# Tuning a minibinder against 2-C-methyl-D-erythritol 2,4-cyclodiphosphate synthase

Target synthase sequence: MMHSSKTNISYDFLSGIGFDVHALKLLDHDHHMMLCGIEVPTRYQLIAHSDGDVALHALVDALLGAIGAGDIGEHFPPSDLQWQNADSSQFVWQAMQLCHAKNAVLVNVDITVIGEHPKVGPHKSAMKEKLAQLLKLDPERINIKATTTEKLGFLGRSEGIAAQAIVSVKMPVKIT

Starting minibinder sequence: DKKIQREMNELSRRQFETIQKNGSEEAEEAATEIFSRFLKASEEERKRLVALAKELLKEAEAQ

Predicted starting complex, target first:
């Protein structure tokens, strides 16, 4: 029978976690920083070699982690001039190509931004829409949270901003 | 090797920028297929995929 190769597909569910932090510099004027793929008004400037989008960097690490592909620094070294001034959404797109190459399907994303500034709440809808576009993922599968450190430590003094990201993927497995 | 990987990285960057500007779903699907296949391709197939990526980018930039 030409259909005798009927295949039963099972899935493994895998997770990845990412964390990133960038220094902040307070400006004497209004500015925009890149955060979760959008421009967010603030007086703080990210100090980075790329656009400094700490949330997208954490997301890239989470994606790479979920598929066992290392970390952002291995794939996009800061010392590599071809990535100088790169838009961080480019790194997300390339991480998604790696996921696709491994037949990994993204299931959900959960991002926590950690810092006193900027305030994330007013921007969550736009951030979700941008991430849904970049990831080709239903916005209902994307969550964005923010928290402070209660003014404690370097994050509480606005010397830096951090992000964590967790993703889950499913990957098909062979029939045994 | 590293030379063909860097060439593909540059083509990938330019194609992503074009997709973000133009928004074509068909072009994005074609790009995804080419670049994801490149990641697991043999050395010989990688040369073919670079040639395809160049043609895809040429078509996208002509619009």
């Amino acid at each position: 029978m030409m259909h005798s190769s009927k295949t039963n597909i099972s899935y493994d569910f895998l997770s990845g976690i990412g964390f990133d932090v960038h220094a902040l510099k307070l400006l004497d004027h209004d500015h925009h920083m890149m955060l979760c793929g959008i421009e967010v008004p603030t007086r703080y400037q990210l100090i980075a070699h790329s656009d400094g989008d700490v949330a997208l960097h954490a997301l890239v690490d989470a994606l790479l982690g979920a598929i066992g592909a290392g970390d952002i620094g291995e794939h996009f070294p800061p010392s590599d001039l071809q990535w100088q001034n790169a838009d961080s959404s480019q790194f997300v797109w390339q991480a998604m190509q790696l996921c696709h190459a491994k037949n990994a399907v993204l299931v959900n994303v959960d991002i926590t931004v950690i810092g006193e500034h900027p305030k994330v709440g007013p921007h969550k809808s736009a951030m979700k829409e941008k991430l849904a576009q970049l990831l080709k993922l239903d916005p209902e599968r994307i969550n964005i949270k923010a928290t402070t450190t209660e003014k404690l430590g370097f994050l509480g003094r606005s010397e830096g901003i951090a992000a964590q990201a967790i993703v889950s993927v499913k990957m098909p497995v062979k029939i045994t | 090797d590293k030379k063909i990987q860097r060439e593909m990285n540059e083509l990938s960057r330019r194609q992503f920028e074009t997709i973000q500007k133009n928004g074509s779903e068909e072009a994005e699907e074609a790009a995804t297929e080419i670049f994801s296949r490149f990641l697991k391709a043999s050395e010989e197939e990688r040369k073919r995929l670079v040639a395809l990526a160049k043609e895809l980018l040429k078509e996208a930039e002509a619009q």

All structures and binding outcomes here are computed predictions, not measurements.

## Helix 2 and its neighbours

Should S36N go into affinity maturation? Binder Ser36, on helix 2, rests against target His100 and Ala101.

Result: No; predicted binding weakens, and the starting design remains the current lead. No reliable bound arrangement emerges, perhaps because the larger asparagine crowds a close fit.

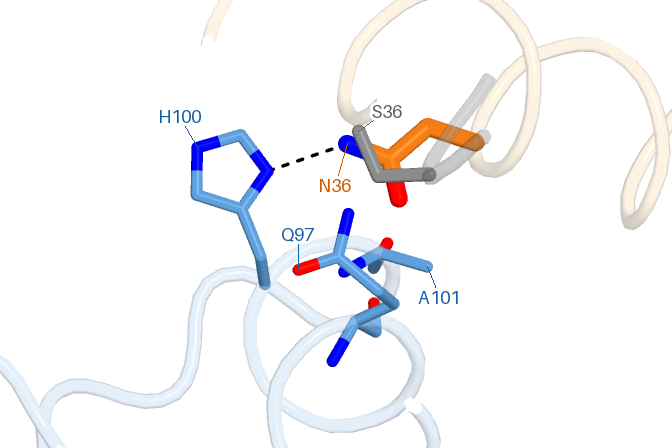
S36N near target Gln97, His100 and Ala101, with the old side chain gray, the new one orange and target residues blue. In every panel, a dashed line is a polar contact in that particular model; a bond that most other predictions lack is treated as absent in the text.

With Q20R+A31L+L39F, would predicted binding strengthen? Binder Gln20, on helix 1, grazes target Lys130 and Leu134. On helix 2, Ala31 meets target Trp93, and Leu39 meets target Gln97, Leu98 and Ala101.

Result: No, it is predicted to weaken. The binder's placement becomes uncertain. Added bulk may be responsible, but no single replacement can be blamed.

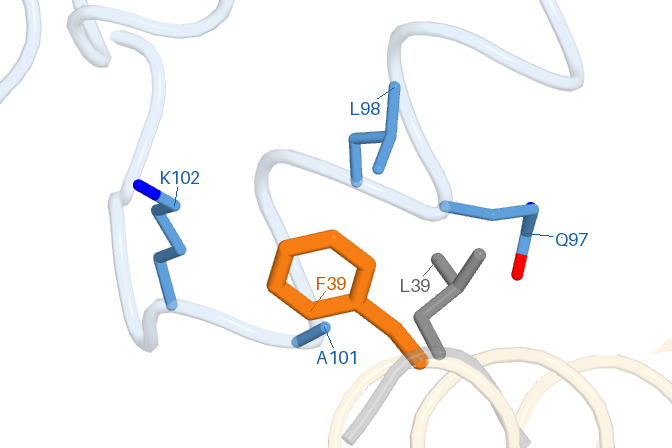
L39F, overlaid on the earlier pose, near target Gln97, Leu98 and Ala101.

Before ordering E28Y, what does it do to predicted binding? Binder Glu28, on helix 2, forms a salt bridge with target Lys136.

Result: It helps predicted binding greatly and enters the current lead. Tyr28 lies against target Trp93 and Lys136, suggesting that a ring covering this patch outweighs the charge pair. Binder Ser12 gains hydrogen bonds to target Trp93 and Gln94, and binder Lys40 settles against target Ala101, while binder Thr32 leaves target Gln97.

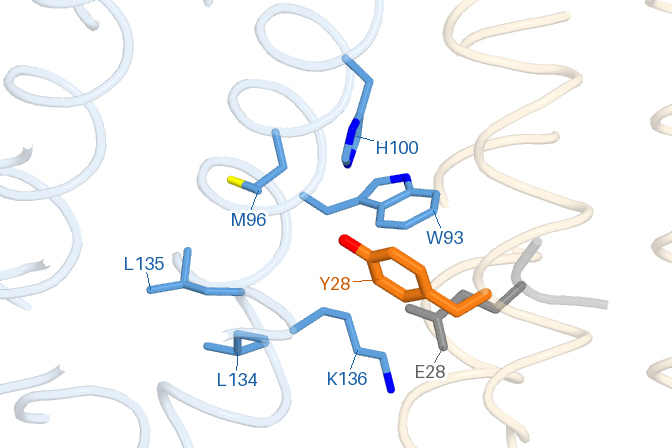
E28Y beside target Trp93, Leu134 and Lys136.

Is E25A+F35Q+K40R worth ordering? On helix 2, binder Glu25 pairs with target Lys136, Phe35 now only brushes target Trp93 and Gln97, and Lys40 hydrogen-bonds to the target's Ala101 backbone.

Result: No; predicted binding gets much worse, with no dependable pose. Losing both a salt bridge and an aromatic side chain may contribute.

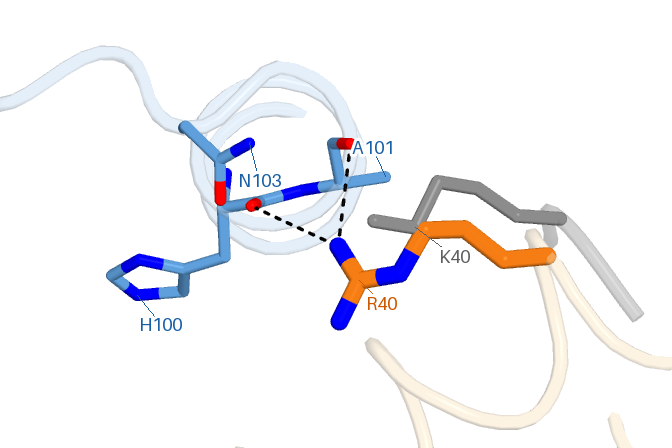
K40R near target His100, Ala101 and Asn103.

## The patch around target Trp93 and Leu134

Should F16K+E17S+A31P go forward? On helix 1, binder Phe16 covers target Ser89, Gln90, Trp93 and Leu134, and Glu17 skims target Gln90. Binder Ala31 touches target Trp93.

Result: No; this step severely undermines predicted binding. The complex is poorly defined. Lysine may put charge on a greasy patch, and proline may distort helix 2.

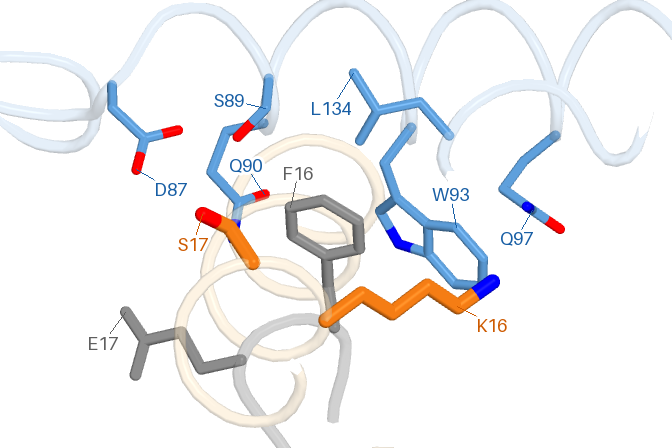
F16K+E17S, overlaid on the earlier pose, near target Ser89, Gln90, Trp93 and Leu134.

If the binder carried I19V, would predicted binding strengthen? Binder Ile19, on helix 1, leans on target Trp93.

Result: No, it is expected to weaken sharply, leaving no trustworthy pose. Valine is just one carbon smaller, so isoleucine's reach toward the ring probably matters.

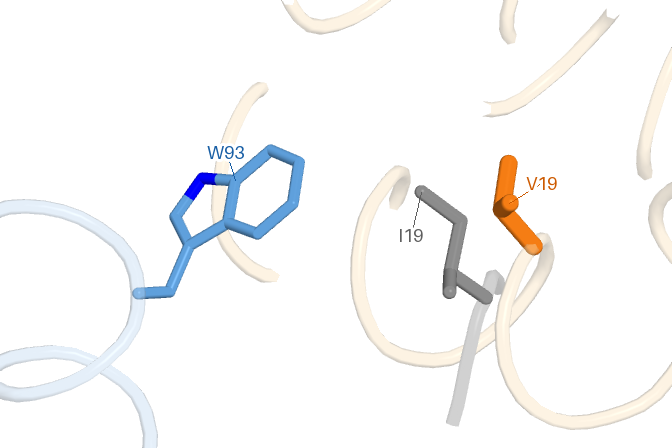
I19V beside target Trp93.

Before ordering Q20I+E25K+K40R, how does predicted binding respond? Binder Gln20 lightly contacts target Ser89, Lys130, Gln133 and Leu134. Binder Glu25 and Lys40 hold target Lys136 and Ala101, respectively.

Result: Predicted binding suffers badly, and the binder cannot be placed reliably. Repulsion between binder Lys25 and target Lys136 is plausible, though this step does not isolate it.

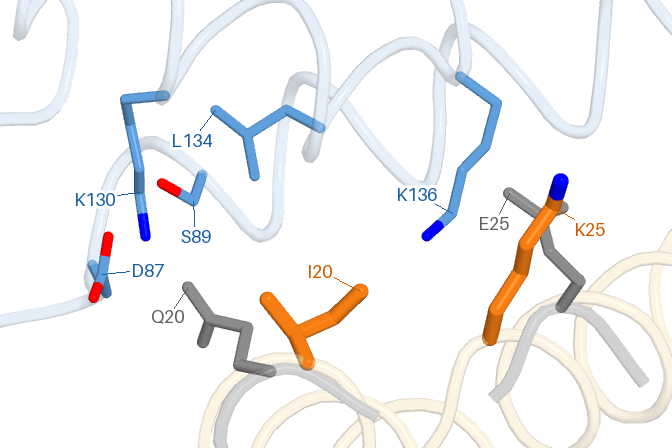
Q20I+E25K near target Lys130, Leu134 and Lys136.

Is Q20M+F35Y worth ordering? Binder Gln20 only skims the target around Lys130 and Leu134, as binder Phe35 does at target Trp93 and Gln97.

Result: Yes; predicted binding improves, and both replacements join the current lead. Met20 lies along target Lys130, Gln133 and Leu134, with a backbone hydrogen bond to Gln133. Tyr35 rests on target Gln97. Closer packing at either position could explain the gain.

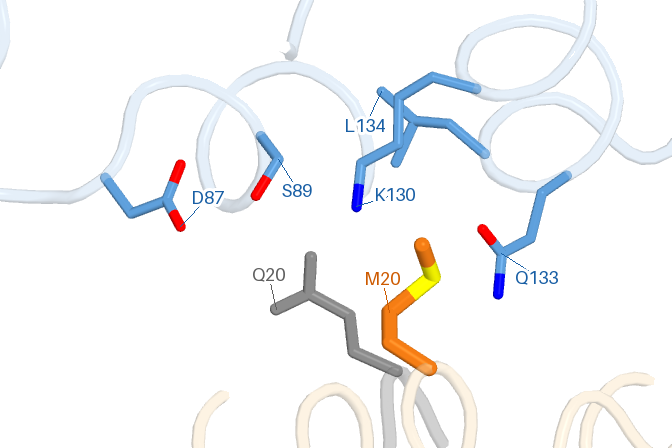
Q20M beside target Lys130, Gln133 and Leu134.

Should F16Y+E17Y+A31Q go into affinity maturation? Binder Phe16 and Ala31 both contact target Trp93, while binder Glu17 grazes target Gln90.

Result: No; modelled binding falls steeply, and no clear pose remains. The surroundings of target Trp93 may tolerate extra bulk and polar groups poorly.

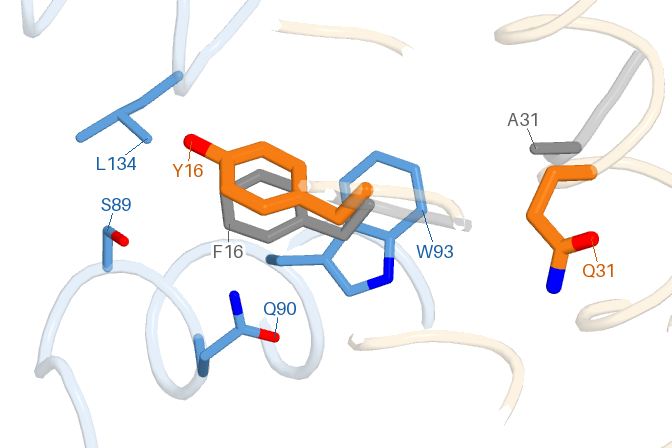
F16Y+A31Q near target Ser89, Gln90, Trp93 and Leu134.

With F16L+E17A+E25D, would predicted binding strengthen? Binder Phe16 spans target Ser89, Gln90, Trp93 and Leu134, Glu17 brushes target Gln90, and Glu25 pairs with target Lys136.

Result: Yes, it is predicted to strengthen, and all three enter the current lead. Leu16 keeps those contacts except Gln90, Ala17 has no lasting target contact, and Asp25 sits against target Lys136. Binder Asn9 gains a backbone hydrogen bond with target Gln90, and binder Tyr28 bonds to the target's Leu134 backbone. Smaller side chains may let the helices seat better.

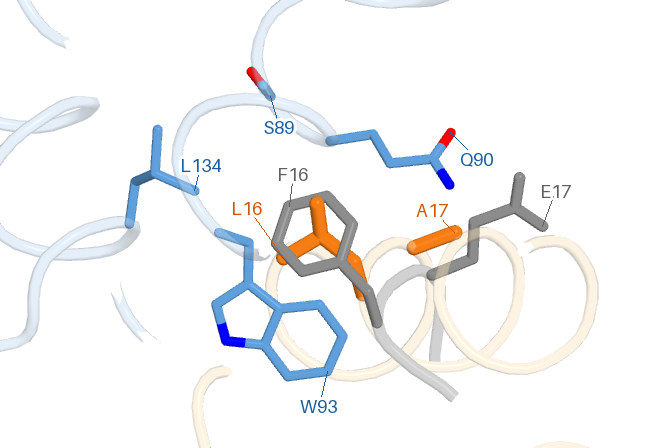
F16L+E17A near target Ser89, Gln90, Trp93 and Leu134.

## The rim and centre of the interface

Before ordering Q15F, what happens to predicted binding? Binder Gln15, on helix 1, has no consistent target contact.

Result: Predicted binding suffers. Phe15 also finds no steady partner. Binder Tyr35 gains a hydrogen bond to target Gln94, but binder Ser36 leaves target His100 and Ala101, and binder Leu39 leaves target Gln97. The effect seems indirect, and its cause is unclear.

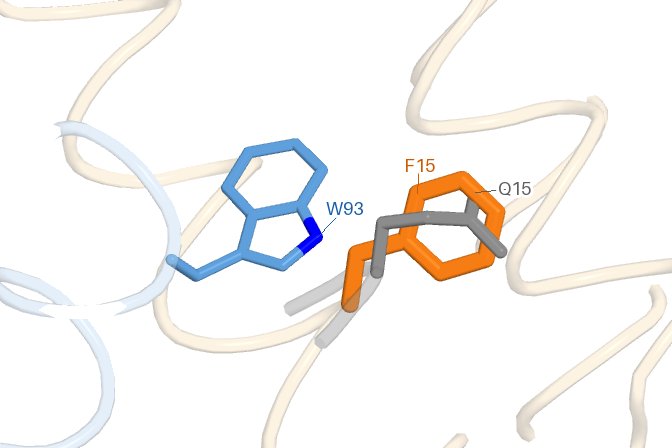
Q15F shown with target Trp93.

Is N9I+L16E+T32N worth ordering? Binder Asn9, on helix 1, touches target Trp83 and hydrogen-bonds with target Gln82 and Gln90. Binder Leu16 covers target Ser89, Trp93 and Leu134, and binder Thr32 meets target His100.

Result: No; predicted binding gets far worse, without a settled pose. Isoleucine cannot make side-chain hydrogen bonds, and glutamate brings charge to a largely nonpolar patch; either could be costly.

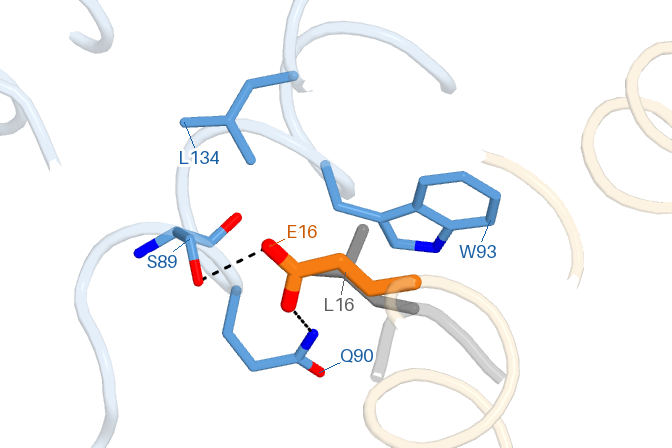
L16E near target Ser89, Gln90, Trp93 and Leu134.

Should M20E+Y28E go forward? Binder Met20 lines target Lys130, Gln133 and Leu134, while binder Tyr28 contacts target Trp93, Lys136 and the Leu134 backbone.

Result: No; predicted binding drops heavily, and the placement is unreliable. The nearby target lysines apparently cannot compensate for lost packing by attracting the glutamates.

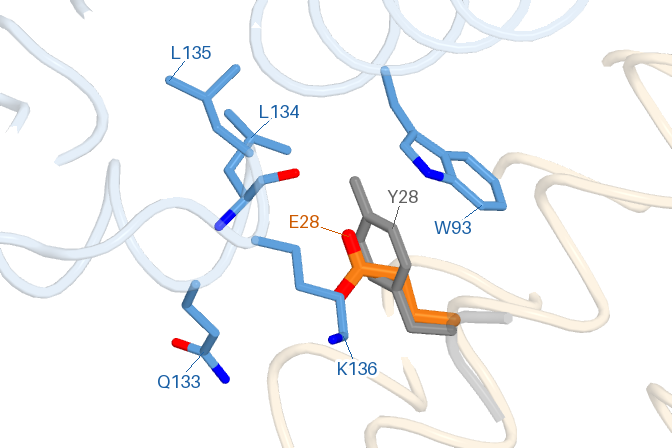
Y28E, overlaid on the earlier pose, near target Trp93, Leu134 and Lys136.

If the binder carried K40I, would predicted binding strengthen? Binder Lys40, on helix 2, touches target Ala101 and hydrogen-bonds to its backbone.

Result: Yes, it is expected to strengthen, and K40I joins the current lead. Ile40 merely grazes target Ala101, while binder Ser36 gains contact with target Gln97. Helix 2 may settle differently, but the contacts do not fully explain the gain.

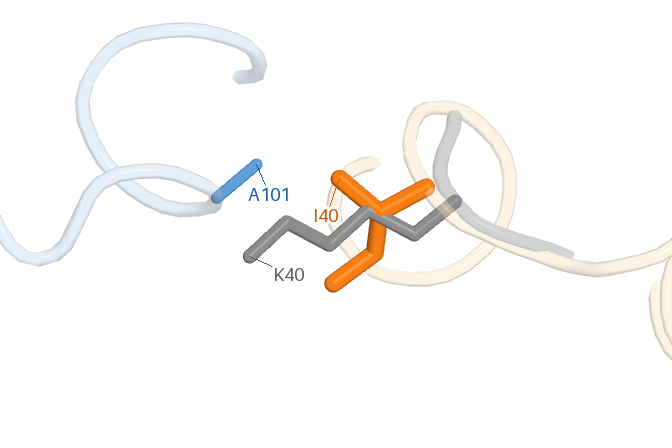
K40I beside target Ala101.

Before ordering A31F, how does predicted binding change? Binder Ala31 presents its methyl group to target Trp93.

Result: Predicted binding suffers greatly. Phe31 still touches target Trp93, but binder Ile19 loses that ring, and binder Ser12 trades its hydrogen bond there for packing. Binder Asp25 also stops resting on target Lys136. New contacts from binder Leu16 and Thr32 to target Gln90 and Gln97, respectively, do not compensate. The large ring probably displaces its neighbours.

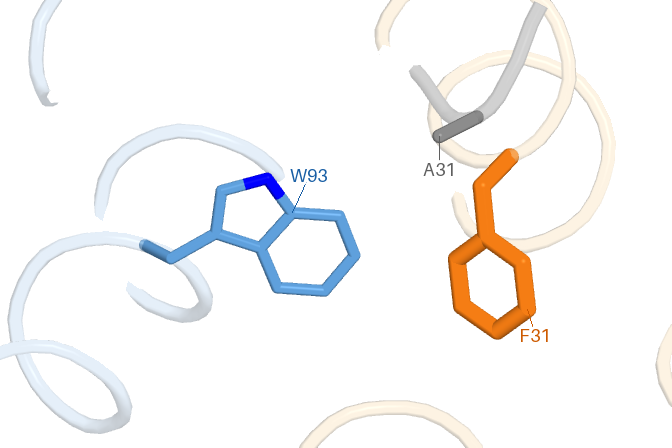
A31F beside target Trp93.

Is R6F+L16E+I19T worth ordering? On helix 1, binder Arg6 forms a salt bridge with target Asp80, while binder Leu16 and Ile19 press against target Trp93.

Result: No; predicted binding gets much worse. Phe6 meets target Gln82, Thr19 disengages, and Glu16 hydrogen-bonds to target Ser89 and Gln90 while still touching Trp93. Binder Met20 loses target Lys130. The new contacts seem a poor exchange for the salt bridge and nonpolar packing.

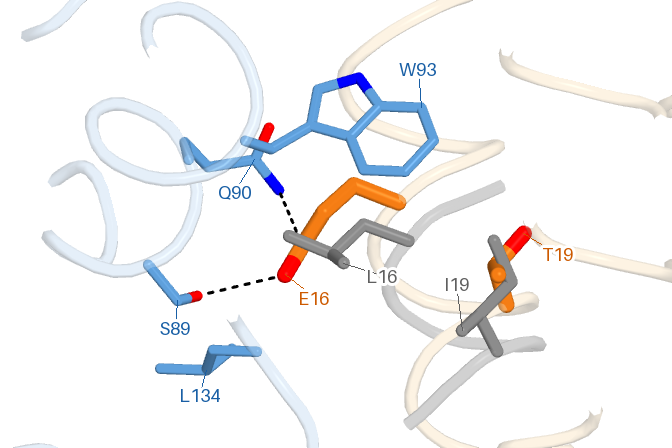
L16E+I19T near target Ser89, Gln90, Trp93 and Leu134.

## The whole interface

The best design carries F16L+E17A+Q20M+E25D+E28Y+F35Y+K40I and is predicted to bind far better than the start, with a confidently modelled interface.

Final sequence: DKKIQREMNELSRRQLATIMKNGSDEAYEAATEIYSRFLIASEEERKRLVALAKELLKEAEAQ

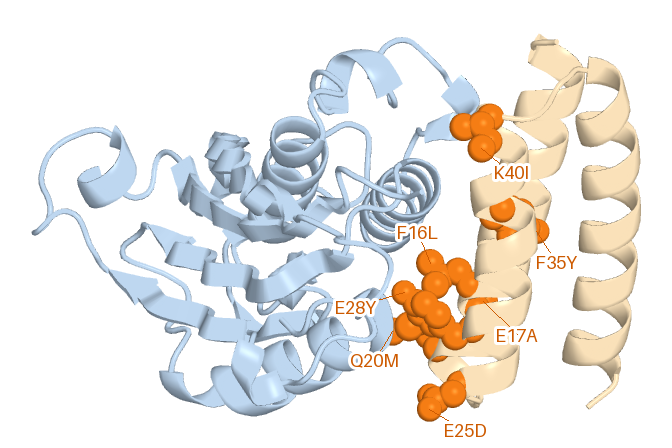
The final complex, with the target pale blue, the binder pale orange and side chains that differ from the start as orange spheres.

The predictions favor nonpolar coverage of target Trp93 and Leu134 by binder Leu16, Ile19, Met20 and Tyr28, with a small alanine at 31. Single replacements give the clearest evidence for positions 19, 28 and 31.

Around this centre, they favor binder Arg6 and Asp25 pairing with target Asp80 and Lys136, and hydrogen bonds from binder Asn9 and Ser12. Along helix 2, Thr32, Tyr35, a compact Ser36 and Leu39 line the target from Gln97 to Ala101, and isoleucine is preferred to lysine at binder position 40.

They argue against shortening binder Ile19, enlarging Ala31 or Ser36, and placing phenylalanine at 15. Charges at binder positions 16 and 20, and loss of the acid at 25, also look unfavorable, though these appear only alongside other replacements.